# Binder edits against a sea cucumber transaminase

The target is the branched-chain-amino-acid transaminase of *Stichopus japonicus*, possibly a single domain of it.

Target sequence: MFGKNFSDHMFEVQWSKESGWEEPRIAPLHNLSLHPAATSLQYAIELFEGMKAFRGVDGKIRMFRPHHNMKRMRRSAKRAGLPTFDCDEFARCIAKLMCVDRDWVPKSLTSSMYIRPTLISTEPSIGVLPPIKPSSMSLLALSVPISHLEDSPRSPSWPTMSI

Starting binder: MSLDDELFKIMFKLEEELQKTKDKEERAKLFAKFIRDVVNEFRKHGYSDEEIKEELIEFLSDYADELKDIFQ

All structures and outcomes here come from computational predictions of the binding interface, not from measurement.

## 1. Binder position 42

Our calculations indicate that phenylalanine 42 to tryptophan, in the second helix, is neutral toward complex formation. The starting design has no reliable placement on the target, and the larger ring only grazes the target's Arg65. The start remains the running best.

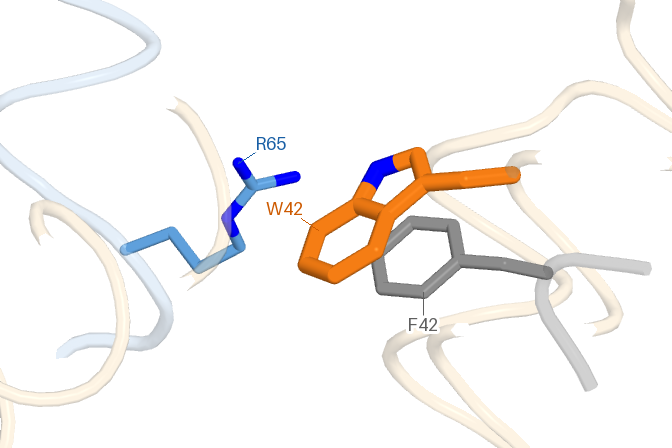
Phenylalanine 42 to tryptophan with target Arg65, showing the old side chain in gray, the new one in orange and target residues in blue. These views use one predicted model apiece and draw its polar contacts as dashes; the discussion ignores those that don't recur across predictions.

## 2. Binder position 4

With aspartate 4 to glutamate, in the first helix, the binder is predicted to hold the target about as firmly. The side chain lengthens but keeps its charge, and the binder's placement stays uncertain. The edit is dropped.

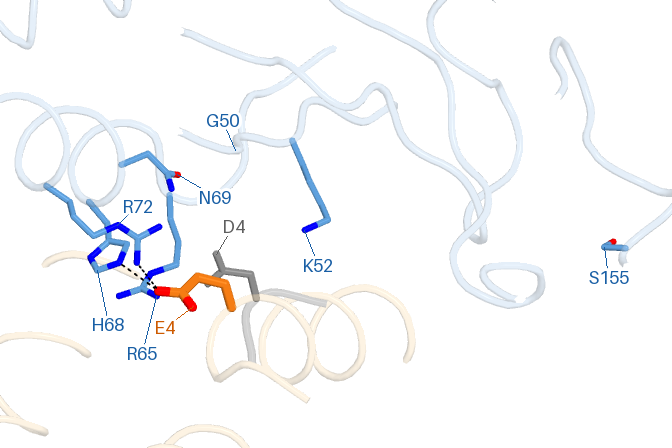
Aspartate 4 to glutamate, with target Arg65, His68 and Arg72.

## 3. Binder position 42

Phenylalanine 42 to valine makes predicted binding essentially no different. The model still cannot place the binder with confidence. Neither a larger nor a smaller hydrophobic side chain helps here, so Phe42 stays.

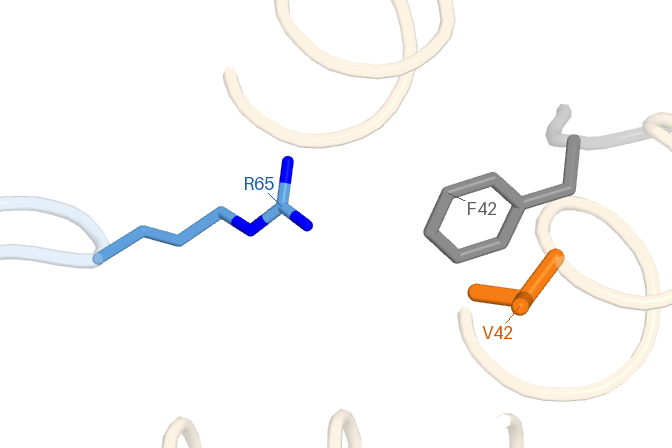
Phenylalanine 42 to valine, with target Arg65.

## 4. Binder position 16

Glutamate 16 to glutamine, in the first helix, is worth a look because it improves predicted binding. The binder now settles into a defined pose, with Gln16 resting against the target's Leu109 and hydrogen bonding to its backbone. Removing a negative charge beside this hydrophobic loop residue plausibly helps. This variant becomes the running best.

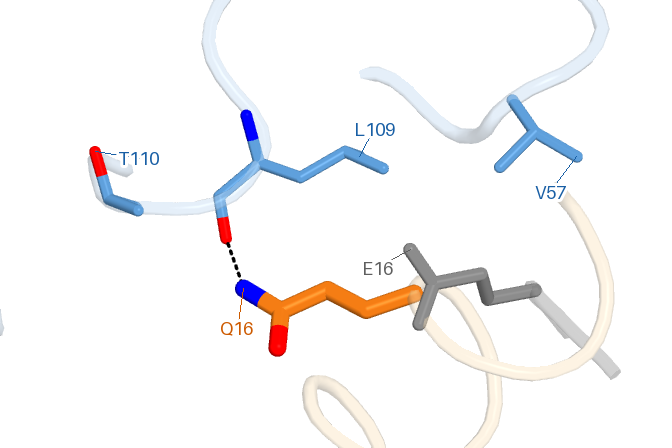
Glutamate 16 to glutamine, with target Val57, Leu109 and Thr110.

## 5. Binder position 62

Aspartate 62 to glutamate, in the third helix, likely leaves complex formation unaffected. Aspartate only skims the target's Arg65, Pro66 and His67, whereas glutamate lies against Arg65 and hydrogen bonds to the His67 backbone.

That gain may be offset elsewhere: binder Tyr63 leaves target Phe54, and binder Asp4 approaches the similarly charged target Glu49. Asp62 stays.

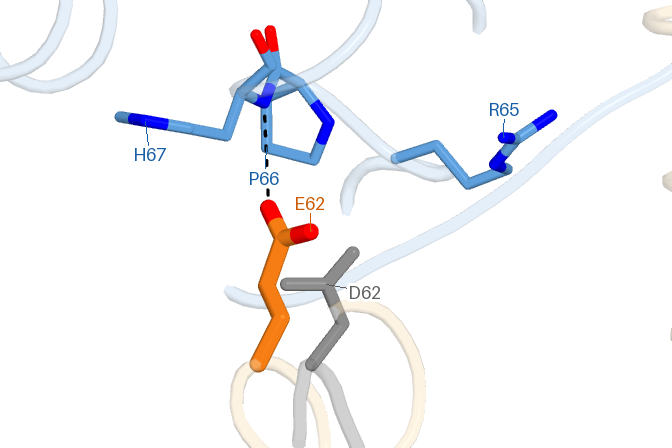
Aspartate 62 to glutamate, with target Arg65, Pro66 and His67.

## 6. Binder position 16

The glutamine 16 to leucine variant seems to have about the same predicted affinity as the running best. Leucine keeps the packing against target Leu109 but cannot make the hydrogen bond. Binder Asp4 also loses its bond to target His68, and binder Phe12 leaves target Thr110 and Ser111.

Since leucine does as well as glutamine, the earlier gain probably owes more to shedding the charge than to the hydrogen bond. Gln16 is retained.

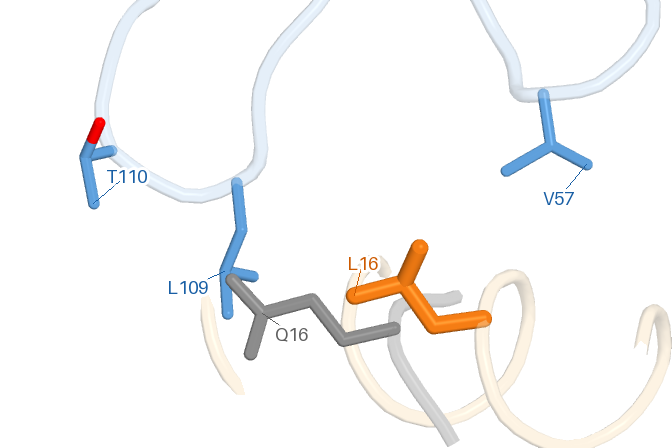
Glutamine 16 to leucine, with target Val57, Leu109 and Thr110.

## 7. Binder position 59

Phenylalanine 59 to aspartate, in the third helix, is calculated to be neutral toward complex formation. The ring sits against the target's Phe64 and Arg65. Aspartate gives up Phe64 but stays against Arg65 and forms a salt bridge with it, apparently an even trade. The edit is not kept.

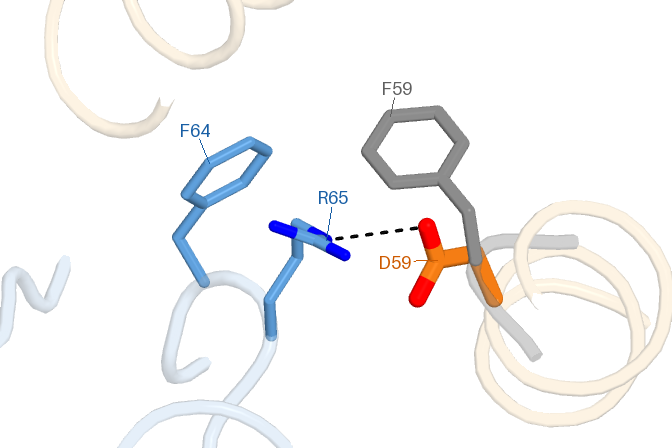
Phenylalanine 59 to aspartate, with target Phe64 and Arg65.

## 8. Binder position 5

With aspartate 5 to tryptophan, in the first helix, the modelled binder holds the target less firmly. Asp5 forms a salt bridge with the target's Lys52, which a bulky neutral ring cannot replace, and the pose becomes uncertain. The charge pair may help locate this end of the helix. Asp5 stays.

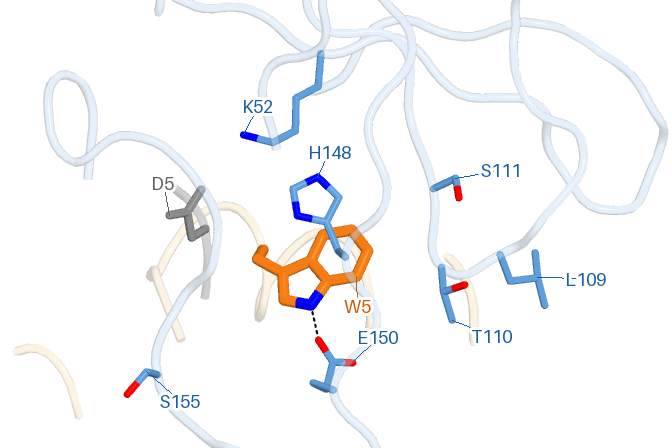
Aspartate 5 to tryptophan, with target Lys52 and His148.

## 9. Binder position 55

Glutamate 55 to isoleucine, in the third helix, makes predicted binding much weaker. Glu55 pairs with the positive charge of the target's Arg65. Isoleucine offers no countercharge and the binder loses its defined placement, suggesting that this salt bridge is an anchor. The edit is dropped.

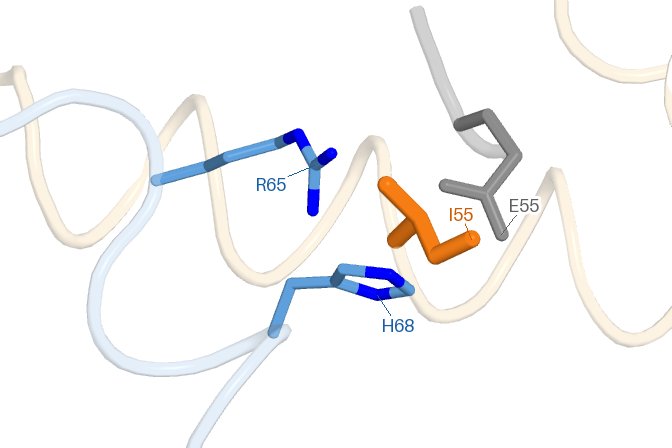
Glutamate 55 to isoleucine, with target Arg65 and His68.

## 10. Binder position 59

Phenylalanine 59 to methionine likely favors complex formation, by a large margin. Methionine touches the same target residues as the ring, Phe64 and Arg65, so its partners alone do not explain the gain.

Its flexible chain may let the helices seat better. Binder Glu15 and Gln19 gain contact with target Leu109, although binder Phe8 leaves target Phe54, binder Tyr63 loses a hydrogen bond to the target's Arg65 backbone, and binder Asp4 nears target Glu49. This variant becomes the running best.

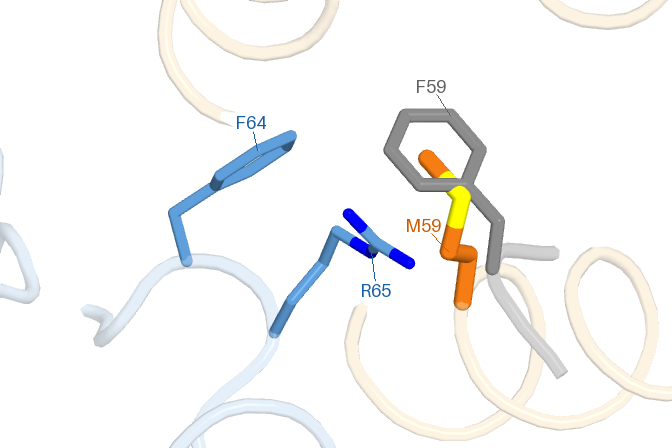
Phenylalanine 59 to methionine, with target Phe64 and Arg65.

## 11. Binder position 11

Methionine 11 to glutamine, in the first helix, is worth a look because it sharply impairs predicted binding. Met11 lies against the target's Phe54 and Phe64, while glutamine keeps only Phe64. Binder Phe12 also loses target Ser111 and His148, and binder Glu15 loses target Leu109. A polar amide appears to suit this aromatic patch poorly, and Met11 stays.

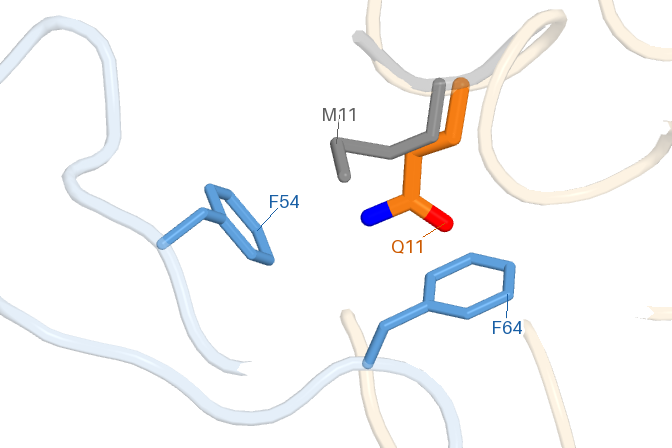
Methionine 11 to glutamine, with target Phe54 and Phe64.

## 12. Binder position 15

The glutamate 15 to aspartate variant, altered in the first helix, has far lower predicted affinity than the running best. Glu15 rests on the target's Phe54 and Leu109 while hydrogen bonding to the Val57 backbone. The shorter aspartate keeps that bond, loses the packing and puts its charge near the target's Asp58.

Other binder contacts shift both ways, with Phe8 regaining target Phe54 and Asp4 losing target His68. Glutamate's reach seems to matter, and it is retained.

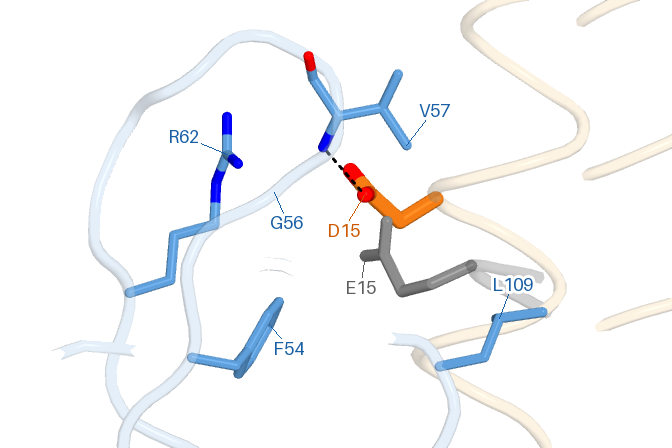
Glutamate 15 to aspartate, with target Phe54, Val57 and Leu109.

## 13. Binder position 59

Our calculations indicate that methionine 59 to glycine strongly disfavors complex formation. Packing against the target's Phe64 and Arg65 disappears with nothing lasting in its place, and binder Glu15 slips off target Leu109. Glycine probably leaves a gap and may also loosen the helix. Met59 stays.

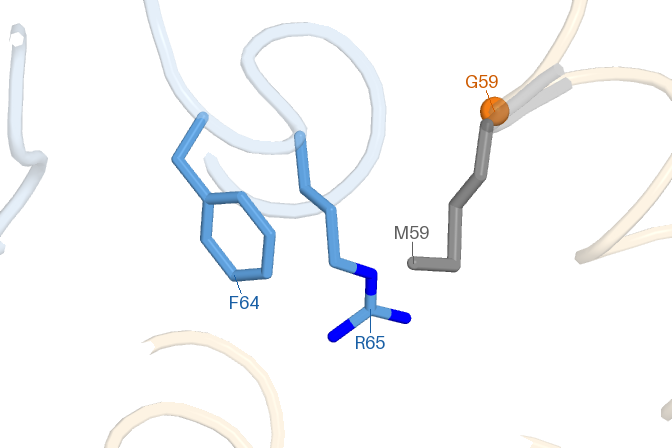
Methionine 59 to glycine, with target Phe64 and Arg65.

## 14. Binder position 15

With glutamate 15 to arginine, the binder is expected to hold the target far less firmly. No dependable pose remains. Arginine is longer, oppositely charged and a hydrogen bond donor, so it probably cannot reproduce glutamate's fit against target Phe54, Leu109 and the Val57 backbone. The edit is dropped.

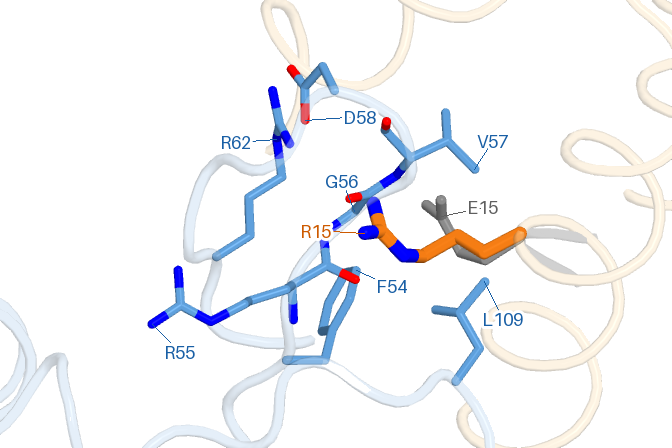
Glutamate 15 to arginine, laid onto the earlier design's pose, with target Phe54, Val57, Asp58 and Arg62.

## 15. Binder position 12

Phenylalanine 12 to glutamate, in the first helix, makes predicted binding much weaker. Phe12 nestles among the target's Phe54, Leu109, Thr110, Ser111 and His148. With glutamate, the model no longer places the binder reliably, perhaps because a charge is costly to bury there. The edit is not kept.

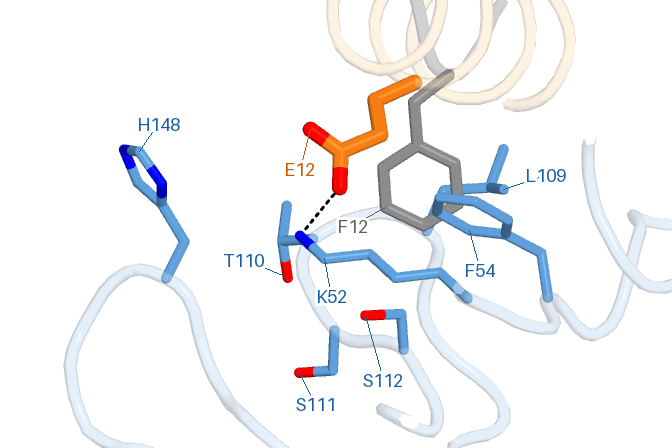
Phenylalanine 12 to glutamate, with target Phe54, Leu109, Ser111 and His148.

## 16. Binder position 12

Phenylalanine 12 to glutamine is calculated to improve binding. In place of the ring's broad packing, glutamine rests on target Thr110 and hydrogen bonds to the backbones of Leu109 and Ser111. Unlike the similarly sized glutamate, it is neutral and can both donate and accept hydrogen bonds, which seems to suit this loop.

Binder Phe8 regains target Phe54 as binder Glu15 leaves it. Binder Gln19 reaches target Val57, and binder Tyr63 recovers its bond to the target's Arg65 backbone. This variant becomes the running best.

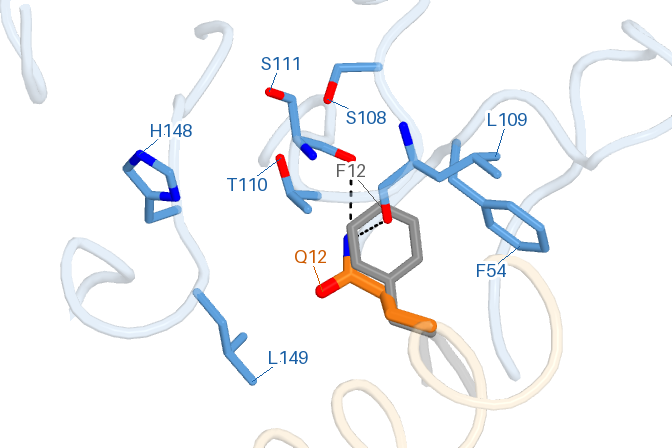
Phenylalanine 12 to glutamine, with target Leu109, Thr110 and Ser111.

## 17. Binder position 15

Glutamate 15 to phenylalanine likely disfavors complex formation, and strongly so. In the running best, Glu15 lies against the target's Gly56 and hydrogen bonds to the Val57 backbone. The ring cannot make that bond and may be too bulky, and the pose becomes uncertain. Glu15 stays.

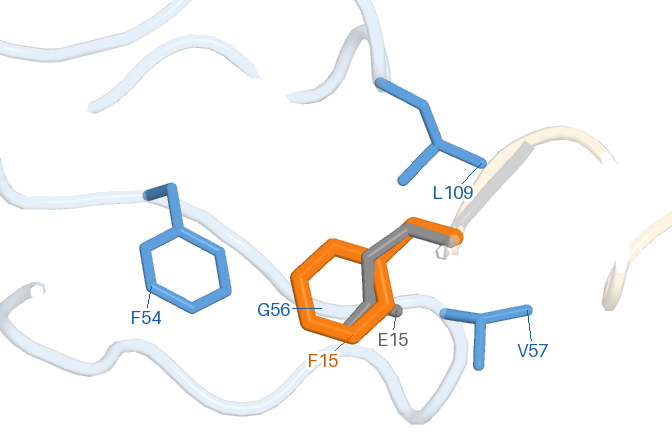
Glutamate 15 to phenylalanine, laid onto the earlier design's pose, with target Gly56 and Val57.

## 18. Binder position 11

The methionine 11 to glutamine variant, now built with Gln12 in place, has lower predicted affinity than the running best. This time glutamine touches both target Phe54 and Phe64, but binder Gln12 shifts onto Phe54, losing target Thr110 and its bond to Ser111. Binder Gln19 also leaves target Val57, while binder Phe8 and Glu15 gain packing.

The penalty is milder than before, but both results suggest that the aromatic patch prefers a nonpolar partner. Met11 stays.

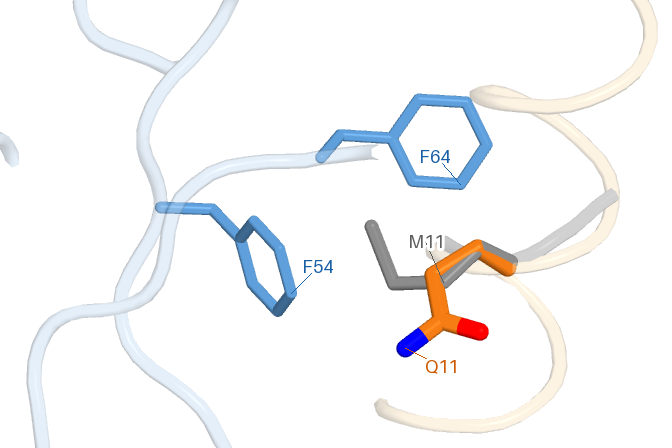
Methionine 11 to glutamine, with target Phe54 and Phe64.

## What the target wants from a binder

The best design carries glutamate 16 to glutamine, phenylalanine 59 to methionine and phenylalanine 12 to glutamine. It has a confidently modelled interface and far better predicted binding than the start.

Final binder: MSLDDELFKIMQKLEQELQKTKDKEERAKLFAKFIRDVVNEFRKHGYSDEEIKEELIEMLSDYADELKDIFQ

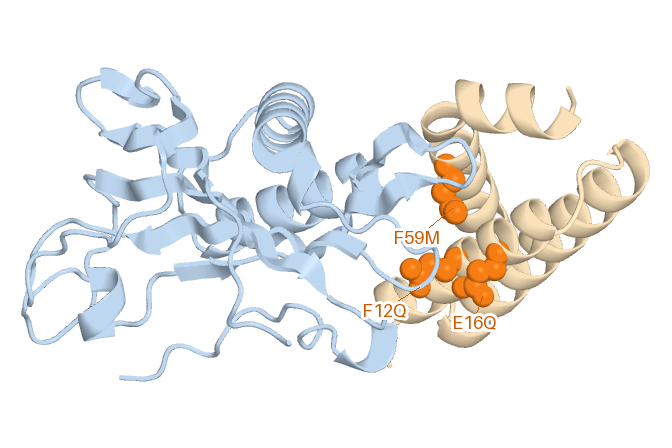
The final complex, with the target in pale blue, the binder in pale orange and side chains that differ from the start as orange spheres.

The binder's first and third helices carry the interface. The predictions favor hydrophobic cover for the target's Phe54 and Phe64, supplied by binder Leu7, Phe8, Met11, Met59 and Tyr63. Of these, only positions 11 and 59 are tested, and methionine does best at both.

Along the target's Leu109 to Ser111 loop, they favor neutral side chains: glutamine at binder position 12, and glutamine or leucine at 16. Beside the target's Val57 backbone, they favor glutamate at binder position 15.

They also favor acidic partners for the target's basic residues, with binder Asp5 facing Lys52 and Glu55 facing Arg65. Binder Asp4, Glu58 and Glu66 form further salt bridges in the final model, although their contribution is not isolated.

The predictions argue against glutamate at binder position 12 or 16, glutamine at 11, glycine at 59, hydrophobic replacements for the acids at 5 and 55, and a shorter, positive or aromatic side chain at 15.